The starting design is a 70-residue helical minibinder that rests its first two helices against strands and loops of its target, the 10 kDa chaperonin.

Target sequence: MRHQLKPLFDRVVIKELEPDRVRHSGLVVPAGTNEPPPQHGIVLAVGPGIDWWQPAGVEMPVRPGDHVVFPASAGAWVEVDEERLLVCRVAELLGVLEEIQIGTTADAA

Starting design: SLYISREDKNQIYNFVKLIRETVDDGELEIAQFALDIAKRAVEAVKEKADYQEVLSAMESAEAELNRRLQ

Backbone model:
């Protein structure tokens, strides 16, 4: 059986990308430095926003498919059909990463 | 514009990557969910000159998922 998680209000559903982007775990973290590195994910779903802000033209700043960065403390992890998803408020996101084509002179350059 | 925007192309390829990763990991419900969204994104750019590029990428990922859903 398949389920869909539909976020409410200003929430987004995110699938975390492979954790190798945060895998500097070969480094020994001294005691007292408990700040885990930022996480990466792909937005799967975006909530409708907050009704009392929508008449002022405020829209959700992300779309499904956006590659986002968020702190490890963001939101809550939810297991749906044995698969792990993050649900957080959009304000908890740090940013959107975009691949850009800066002088991609074919690699050969 | 005649061609798919960089933003739209990035979004589509992000979904294709996610689909492949989740299929490889056996997370087939998330892969299907991502595919459903990707299909809408690709449909939205069907009039663009490079539409076939993104359509082909998505269909390749869909084929991988469909084999695992057997």
């Amino acid at each position: 059986m398949r389920h869909q998680l539909k976020p409410l209000f200003d929430r987004v559903v995110i699938k975390e990308l492979e954790p190798d982007r945060v895998r500097h775990s070969g480094l020994v973290v001294p005691a007292g430095t408990n700040e885990p590195p930022p996480q990466h994910g792909i937005v799967l779903a975006v909530g409708p926003g907050i009704d009392w802000w929508q008449p002022a033209g405020v829209e959700m700043p992300v779309r499904p498919g956006d590659h986002v960065v968020f702190p490890a403390s963001a939101g809550a992890w939810v297991e749906v059909d044995e698969e792990r998803l993050l649900v957080c408020r959009v304000a908890e996101l740090l940013g959107v990463l975009e691949e850009i084509q800066i002088g991609t002179t074919a690699d050969a350059a | 514009s005649l061609y798919i925007s960089r933003e739209d192309k990035n979004q589509i390829y992000n979904f294709v990557k996610l689909i492949r990763e989740t299929v490889d990991d056996g997370e087939l419900e998330i892969a299907q969910f991502a595919l459903d969204i990707a299909k809408r994104a690709v449909e939205a750019v069907k009039e663009k000159a490079d539409y076939q590029e993104v359509l082909s990428a998505m269909e390749s990922a869909e084929a991988e998922l469909n084999r695992r859903l057997q």

On binder helix 1, Gln11, Asn14 and Phe15 meet the target's Pro64 to Asp66 segment, while Leu18 lies against target Lys15 and Ile42. On helix 2, the backbone of residues 28 to 30 hydrogen-bonds to target Glu83, Phe33 contacts target Gln4 and Leu44, and Asp36 pairs with target Arg2.

All structures, and the effects of all substitutions, are computed rather than measured. Each candidate carries binder substitutions and is compared with its parent, the best design so far.

## Candidate 1: E29R and Q32M

If E29R and Q32M go ahead, the parent is predicted to remain the better binder. Binder Glu29 sits near the like-charged target Asp81, and Gln32 grazes target Arg2. Reversing the charge looks attractive, but the candidate has no reliable placement on the target, so contacts cannot explain the loss.

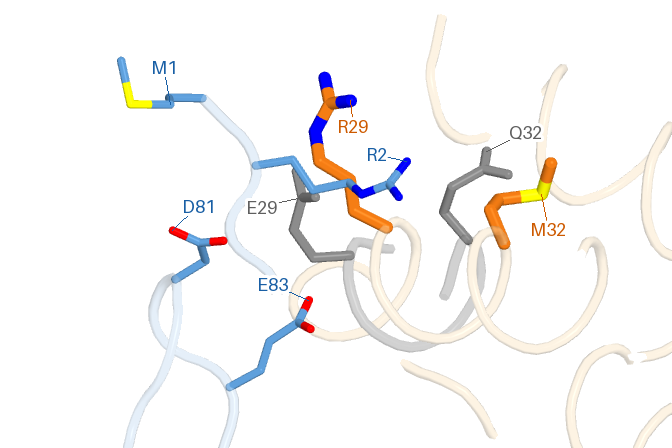
E29R and Q32M overlaid on the parent's pose near target Arg2, Asp81 and Glu83, with old side chains gray, new ones orange and target residues blue. The close-ups each come from a single predicted structure, whose polar contacts are dashed; a bond that most other predictions lack is treated as absent in the text.

## Candidate 2: Q11R

Predicted binding with Q11R is far better than the parent's. Binder Gln11 hydrogen-bonds to target Asp66 and the Pro64 backbone. Arginine instead lies along target Arg63, Gly65 and Asp66, forming a salt bridge with the last. Its reach and charge pairing probably outweigh repulsion from Arg63. Q11R is carried forward.

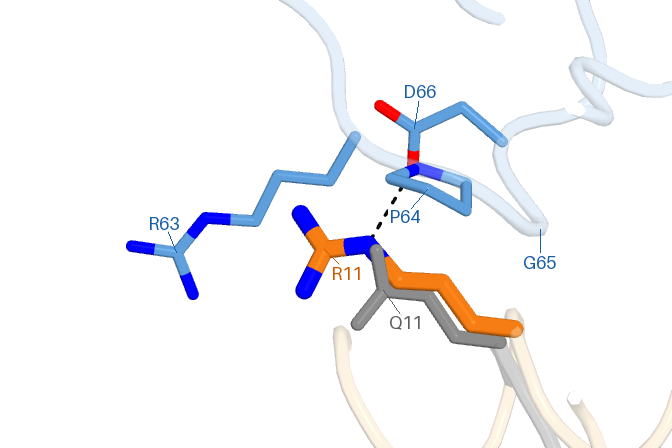
Q11R beside target Arg63, Pro64, Gly65 and Asp66.

## Candidate 3: K17D

K17D stands about level with the parent in predicted binding. Binder Lys17 only brushes target Leu17, and aspartate finds no lasting partner. Elsewhere, binder Arg6 gains a salt bridge to target Glu98 while binder Asp36 loses its bridge to target Arg2, perhaps an even exchange. The parent stays.

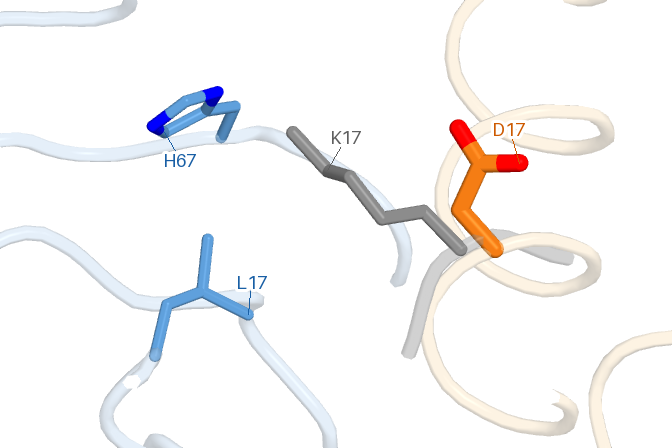
K17D near target Leu17 and His67.

## Candidate 4: L18K and E21L

Let's talk about L18K with E21L. The pair is predicted to hurt binding badly, and yields no dependable complex. Binder Leu18 rests against target Lys15 and Ile42, whereas Glu21 hardly reaches the target. Lysine at 18 would put charge against a hydrophobic side chain and beside another lysine, a plausible cause that this pair cannot isolate.

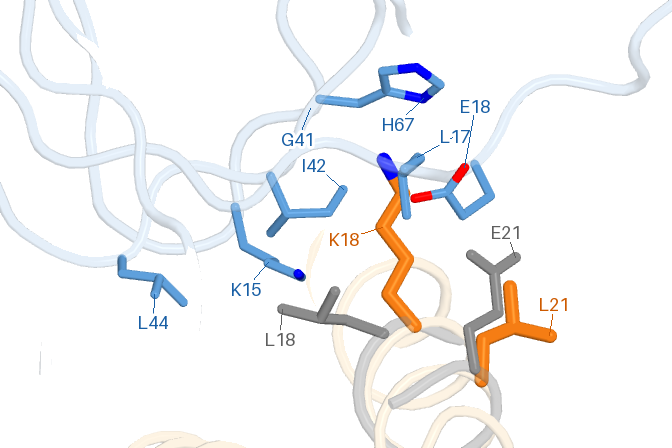
L18K and E21L overlaid on the parent's pose near target Lys15, Leu17, Glu18 and Ile42.

## Candidate 5: E27K and F33R

For E27K with F33R, the prediction is no real difference. Binder position 27 trades a salt bridge with target Lys15 for one with Glu18. Position 33 gives up packing against target Gln4 and Leu44 but bonds to Asp81 and the His3 backbone. These gains may offset the backbone bonds that binder residues 28 and 29 lose with target Glu83. Neither substitution is kept.

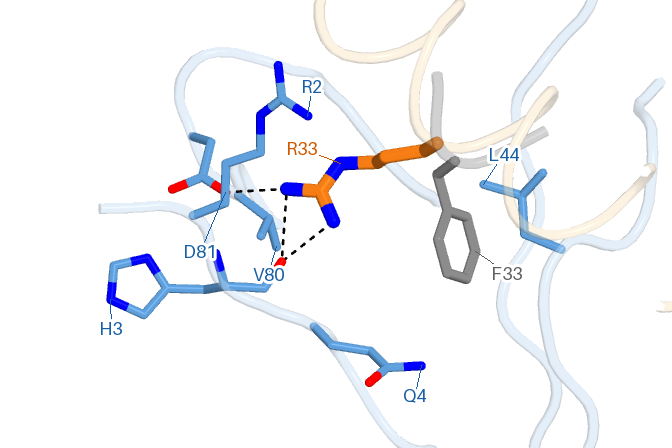
F33R among target His3, Gln4, Leu44 and Asp81.

## Candidate 6: T22I and F33Y

If T22I and F33Y are made, the candidate is expected to roughly match the parent. Binder Tyr33 preserves the ring's packing and adds a hydrogen bond to the target Leu5 backbone, while Ile22 touches target Lys15 less than threonine does. With no net gain, the parent stays.

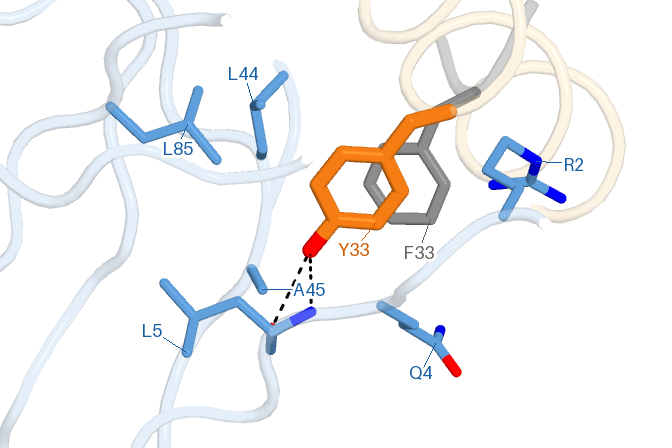
F33Y beside target Gln4, Leu5 and Leu44.

## Candidate 7: E27P and I30V

Computed binding with E27P and I30V is far worse than the parent's, with no trustworthy pose. Binder Glu27 normally pairs with target Lys15, and Ile30 fits against target Lys15, Glu83 and Leu85. Proline removes a charge and may distort the loop, while valine shortens a packed side chain. Either could contribute.

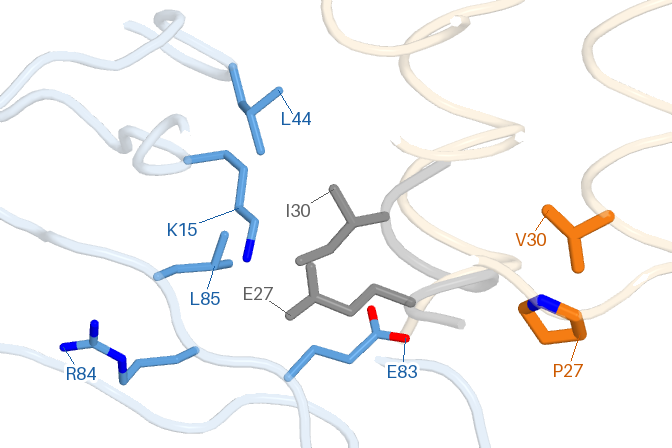
E27P and I30V overlaid on the parent's pose near target Lys15, Glu83 and Leu85.

## Candidate 8: D36W

D36W greatly underperforms the parent in the predictions. It removes the binder's salt bridge to target Arg2, and no convincing complex emerges. Because candidate 3 loses that bridge without apparent cost, tryptophan's bulk at this polar site is the likelier problem.

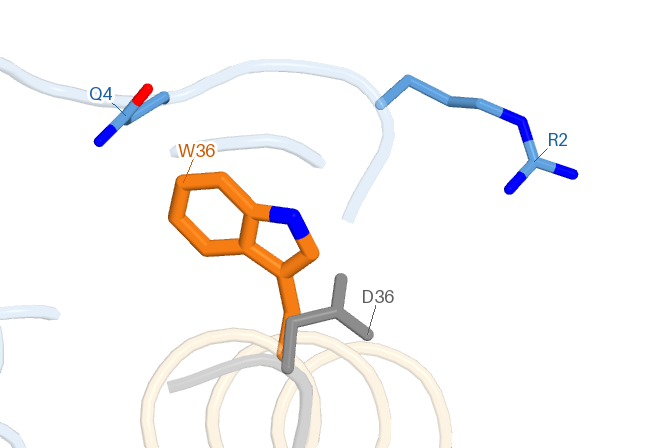
D36W near target Arg2 and Gln4.

## Candidate 9: E29S and I30T

Consider E29S with I30T. Together they help predicted binding. Binder Ser29 hydrogen-bonds to target Asp81, Thr30 adds a hydrogen bond to target Glu83, and both retain their backbone bonds to Glu83. Binder Asp36 also gains a bond to target Gln4. Small hydroxyl side chains seem to suit this acidic patch, though neither earns the credit alone. Both are carried forward.

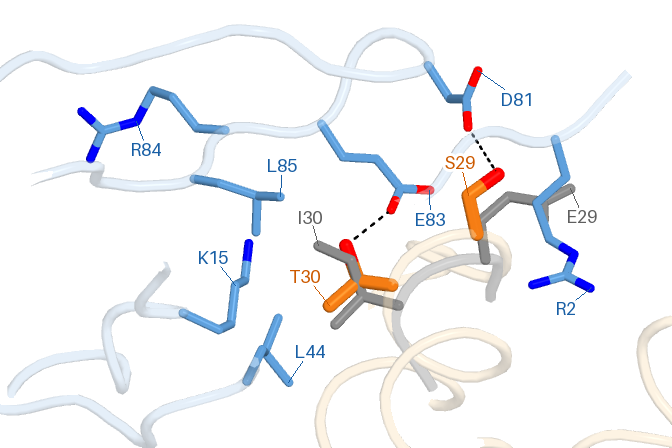
E29S and I30T beside target Lys15, Asp81 and Glu83.

## Candidate 10: N14Y and L18H

For N14Y with L18H, the computed verdict is far worse. In the parent, binder Asn14 and Leu18 both contact target Ile42, and Asn14 hydrogen-bonds to the target Gly65 backbone. Two rings may crowd this spot, but the candidate's placement is too uncertain to tell.

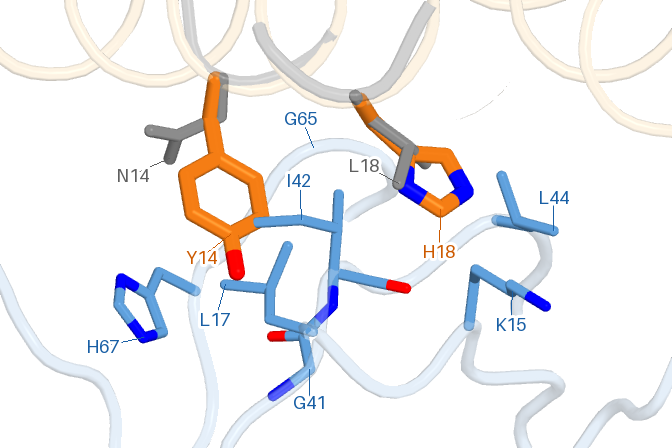
N14Y and L18H overlaid on the parent's pose near target Lys15, Ile42 and Gly65.

## Candidate 11: E7H

If E7H goes ahead, predicted binding stays about the same. Histidine removes a like-charge encounter with target Glu98 and hydrogen-bonds to target Asp66. Binder Arg11, however, lets go of Asp66 and bonds to the target Pro64 backbone, while binder Asp8 pairs with target Arg63. The polar network appears to rearrange without benefit, and Glu7 stays.

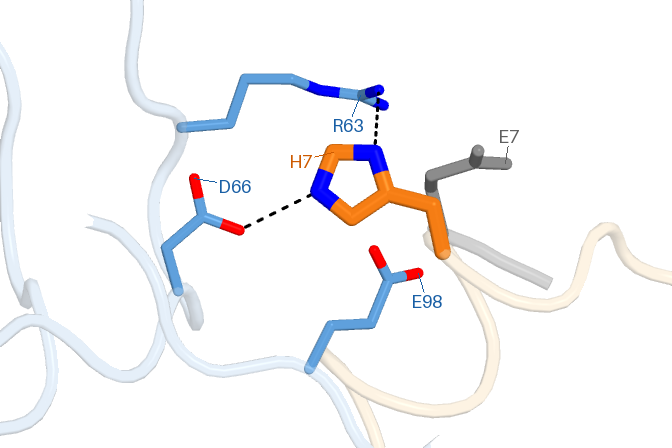
E7H near target Arg63, Asp66 and Glu98.

## Candidate 12: F15L and I37V

Modelled binding with F15L and I37V is better than the parent's. Binder Leu15 keeps contact with target Gly65 but not Pro64, and Val37 draws back from target Leu44. Meanwhile binder Phe33 gains contact with target Ala45. Smaller side chains may let the helices settle more comfortably, though the contacts explain this only partly. Both are carried forward.

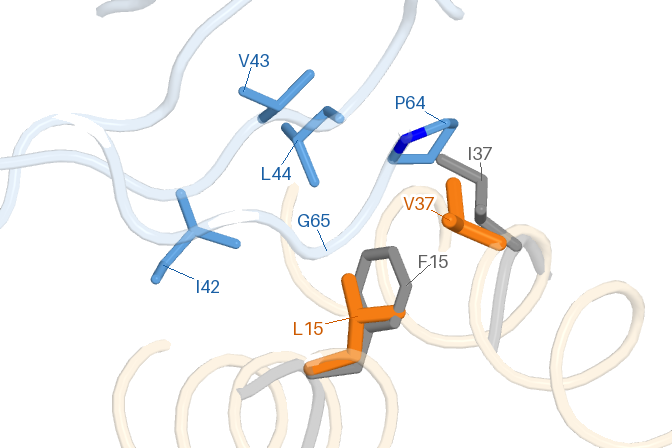
F15L and I37V near target Leu44, Pro64 and Gly65.

## Candidate 13: R11Y and D36T

R11Y with D36T falls far below the parent in predicted binding, leaving no reliable pose. Tyrosine cannot reproduce binder Arg11's salt bridge to target Asp66, and threonine may disturb binder Asp36's bond to target Gln4. Candidate 2 makes the loss of arginine a suspect, but D36T may share the blame.

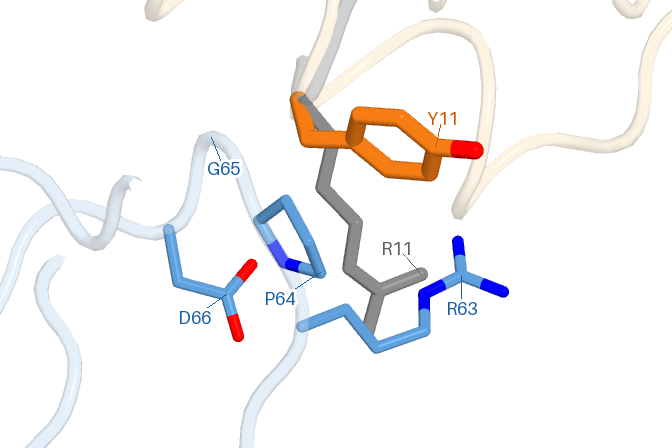
R11Y beside target Arg63, Gly65 and Asp66.

## Candidate 14: L18V

Now take L18V. It leaves predicted binding essentially unchanged. Valine contacts target Lys15 and Ile42 as leucine does, and binder Thr22 comes against Lys15 too. The site appears to accept a shorter aliphatic side chain, but the parent is retained.

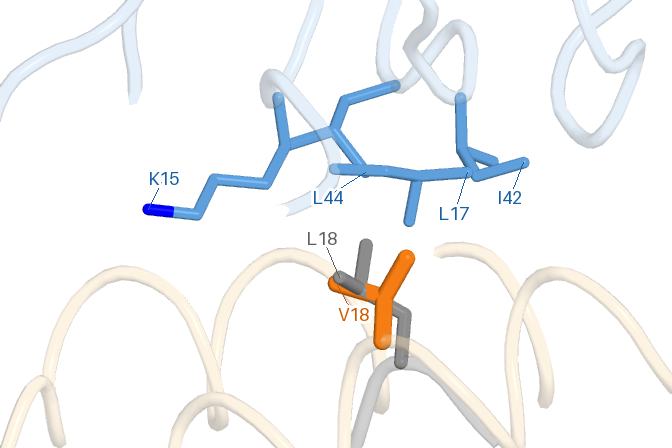
L18V beside target Lys15 and Ile42.

## Candidate 15: L28H and D36S

For L28H with D36S, the computed call is little difference. Binder residue 28 bonds to target Glu83 through its backbone, which histidine also supplies. Binder Ser36 preserves the hydrogen bond to target Gln4, suggesting that negative charge is dispensable there. Neither substitution is kept.

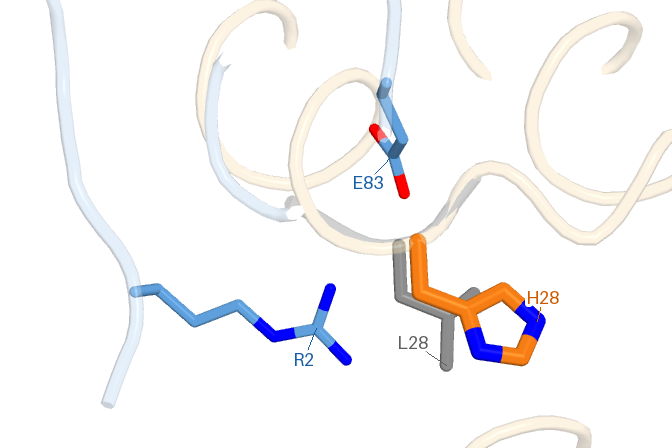
L28H near target Arg2 and Glu83.

## Candidate 16: A61V

If A61V is made, the candidate is expected to bind about as well as the parent. The position lies on binder helix 3, where neither side chain makes sustained contact with the target, which probably explains the indifference. Ala61 stays.

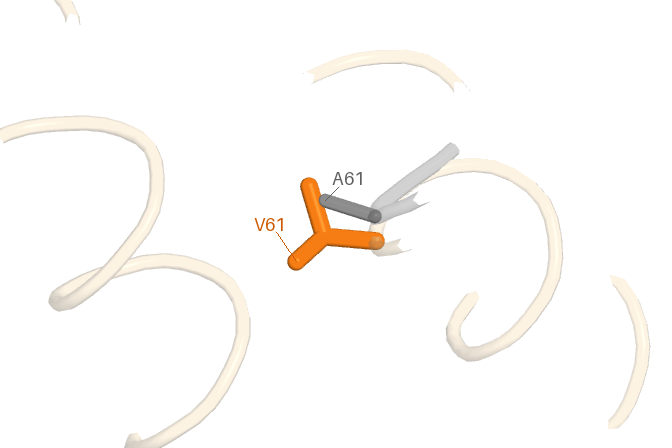
A61V, with no target residue close enough to draw.

## Candidate 17: F33W

Predicted binding with F33W is about equal to the parent's. The larger ring retains target Gln4, Leu44 and Leu85 and reaches Leu5 and Val13, but leaves Ala45. Binder Ser29 also loses its hydrogen bond to target Asp81, possibly cancelling the added packing. Phe33 stays.

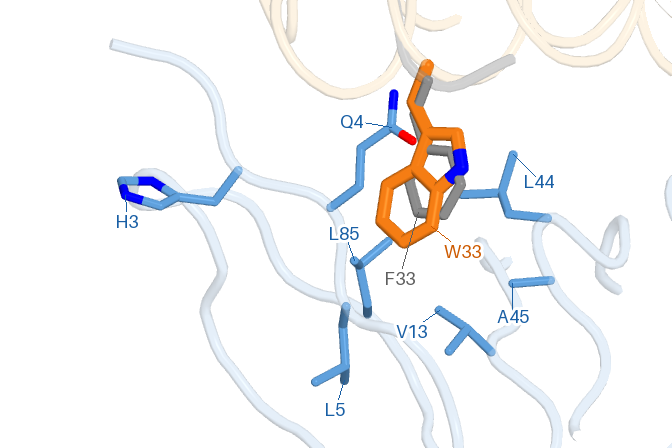
F33W among target Gln4, Leu5, Val13, Leu44 and Leu85.

## What the target favors

The best design is candidate 12, carrying Q11R, F15L, E29S, I30T and I37V. Its interface is confidently modelled, and it is predicted to bind far better than the start.

Final design: SLYISREDKNRIYNLVKLIRETVDDGELSTAQFALDVAKRAVEAVKEKADYQEVLSAMESAEAELNRRLQ

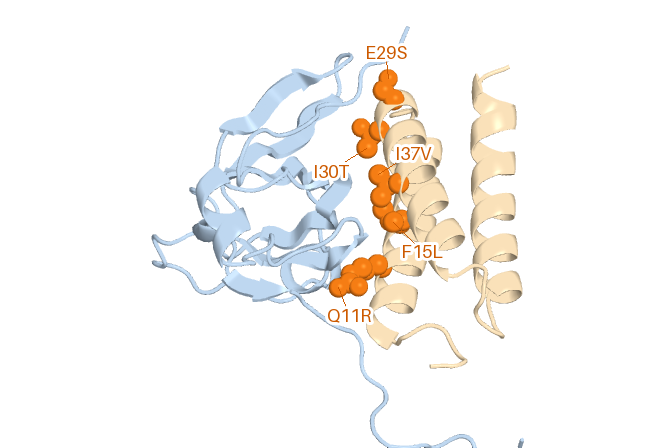
The final complex, with the target pale blue, the binder pale orange and side chains that differ from the start as orange spheres.

On binder helix 1, the predictions favor arginine at 11, lying along target Arg63 to Asp66. They support keeping Asn14 by target Gly65 and an aliphatic residue, leucine or valine, at 18 against target Ile42. Leucine at 15 is favored jointly with valine at 37 on helix 2.

At the start of helix 2, they favor the pair Ser29 and Thr30, offering hydroxyls and backbone hydrogen bonds to target Asp81 and Glu83. Binder position 33 accepts several aromatic rings against target Leu44, and even arginine alongside E27K. Position 36 suits a small polar residue, aspartate or serine, facing target Gln4.

The predictions argue against tryptophan at 36. On the evidence of paired substitutions only, they also discourage tyrosine at 11 or 14, lysine or histidine at 18, proline at 27 with valine at 30, and arginine at 29 with methionine at 32.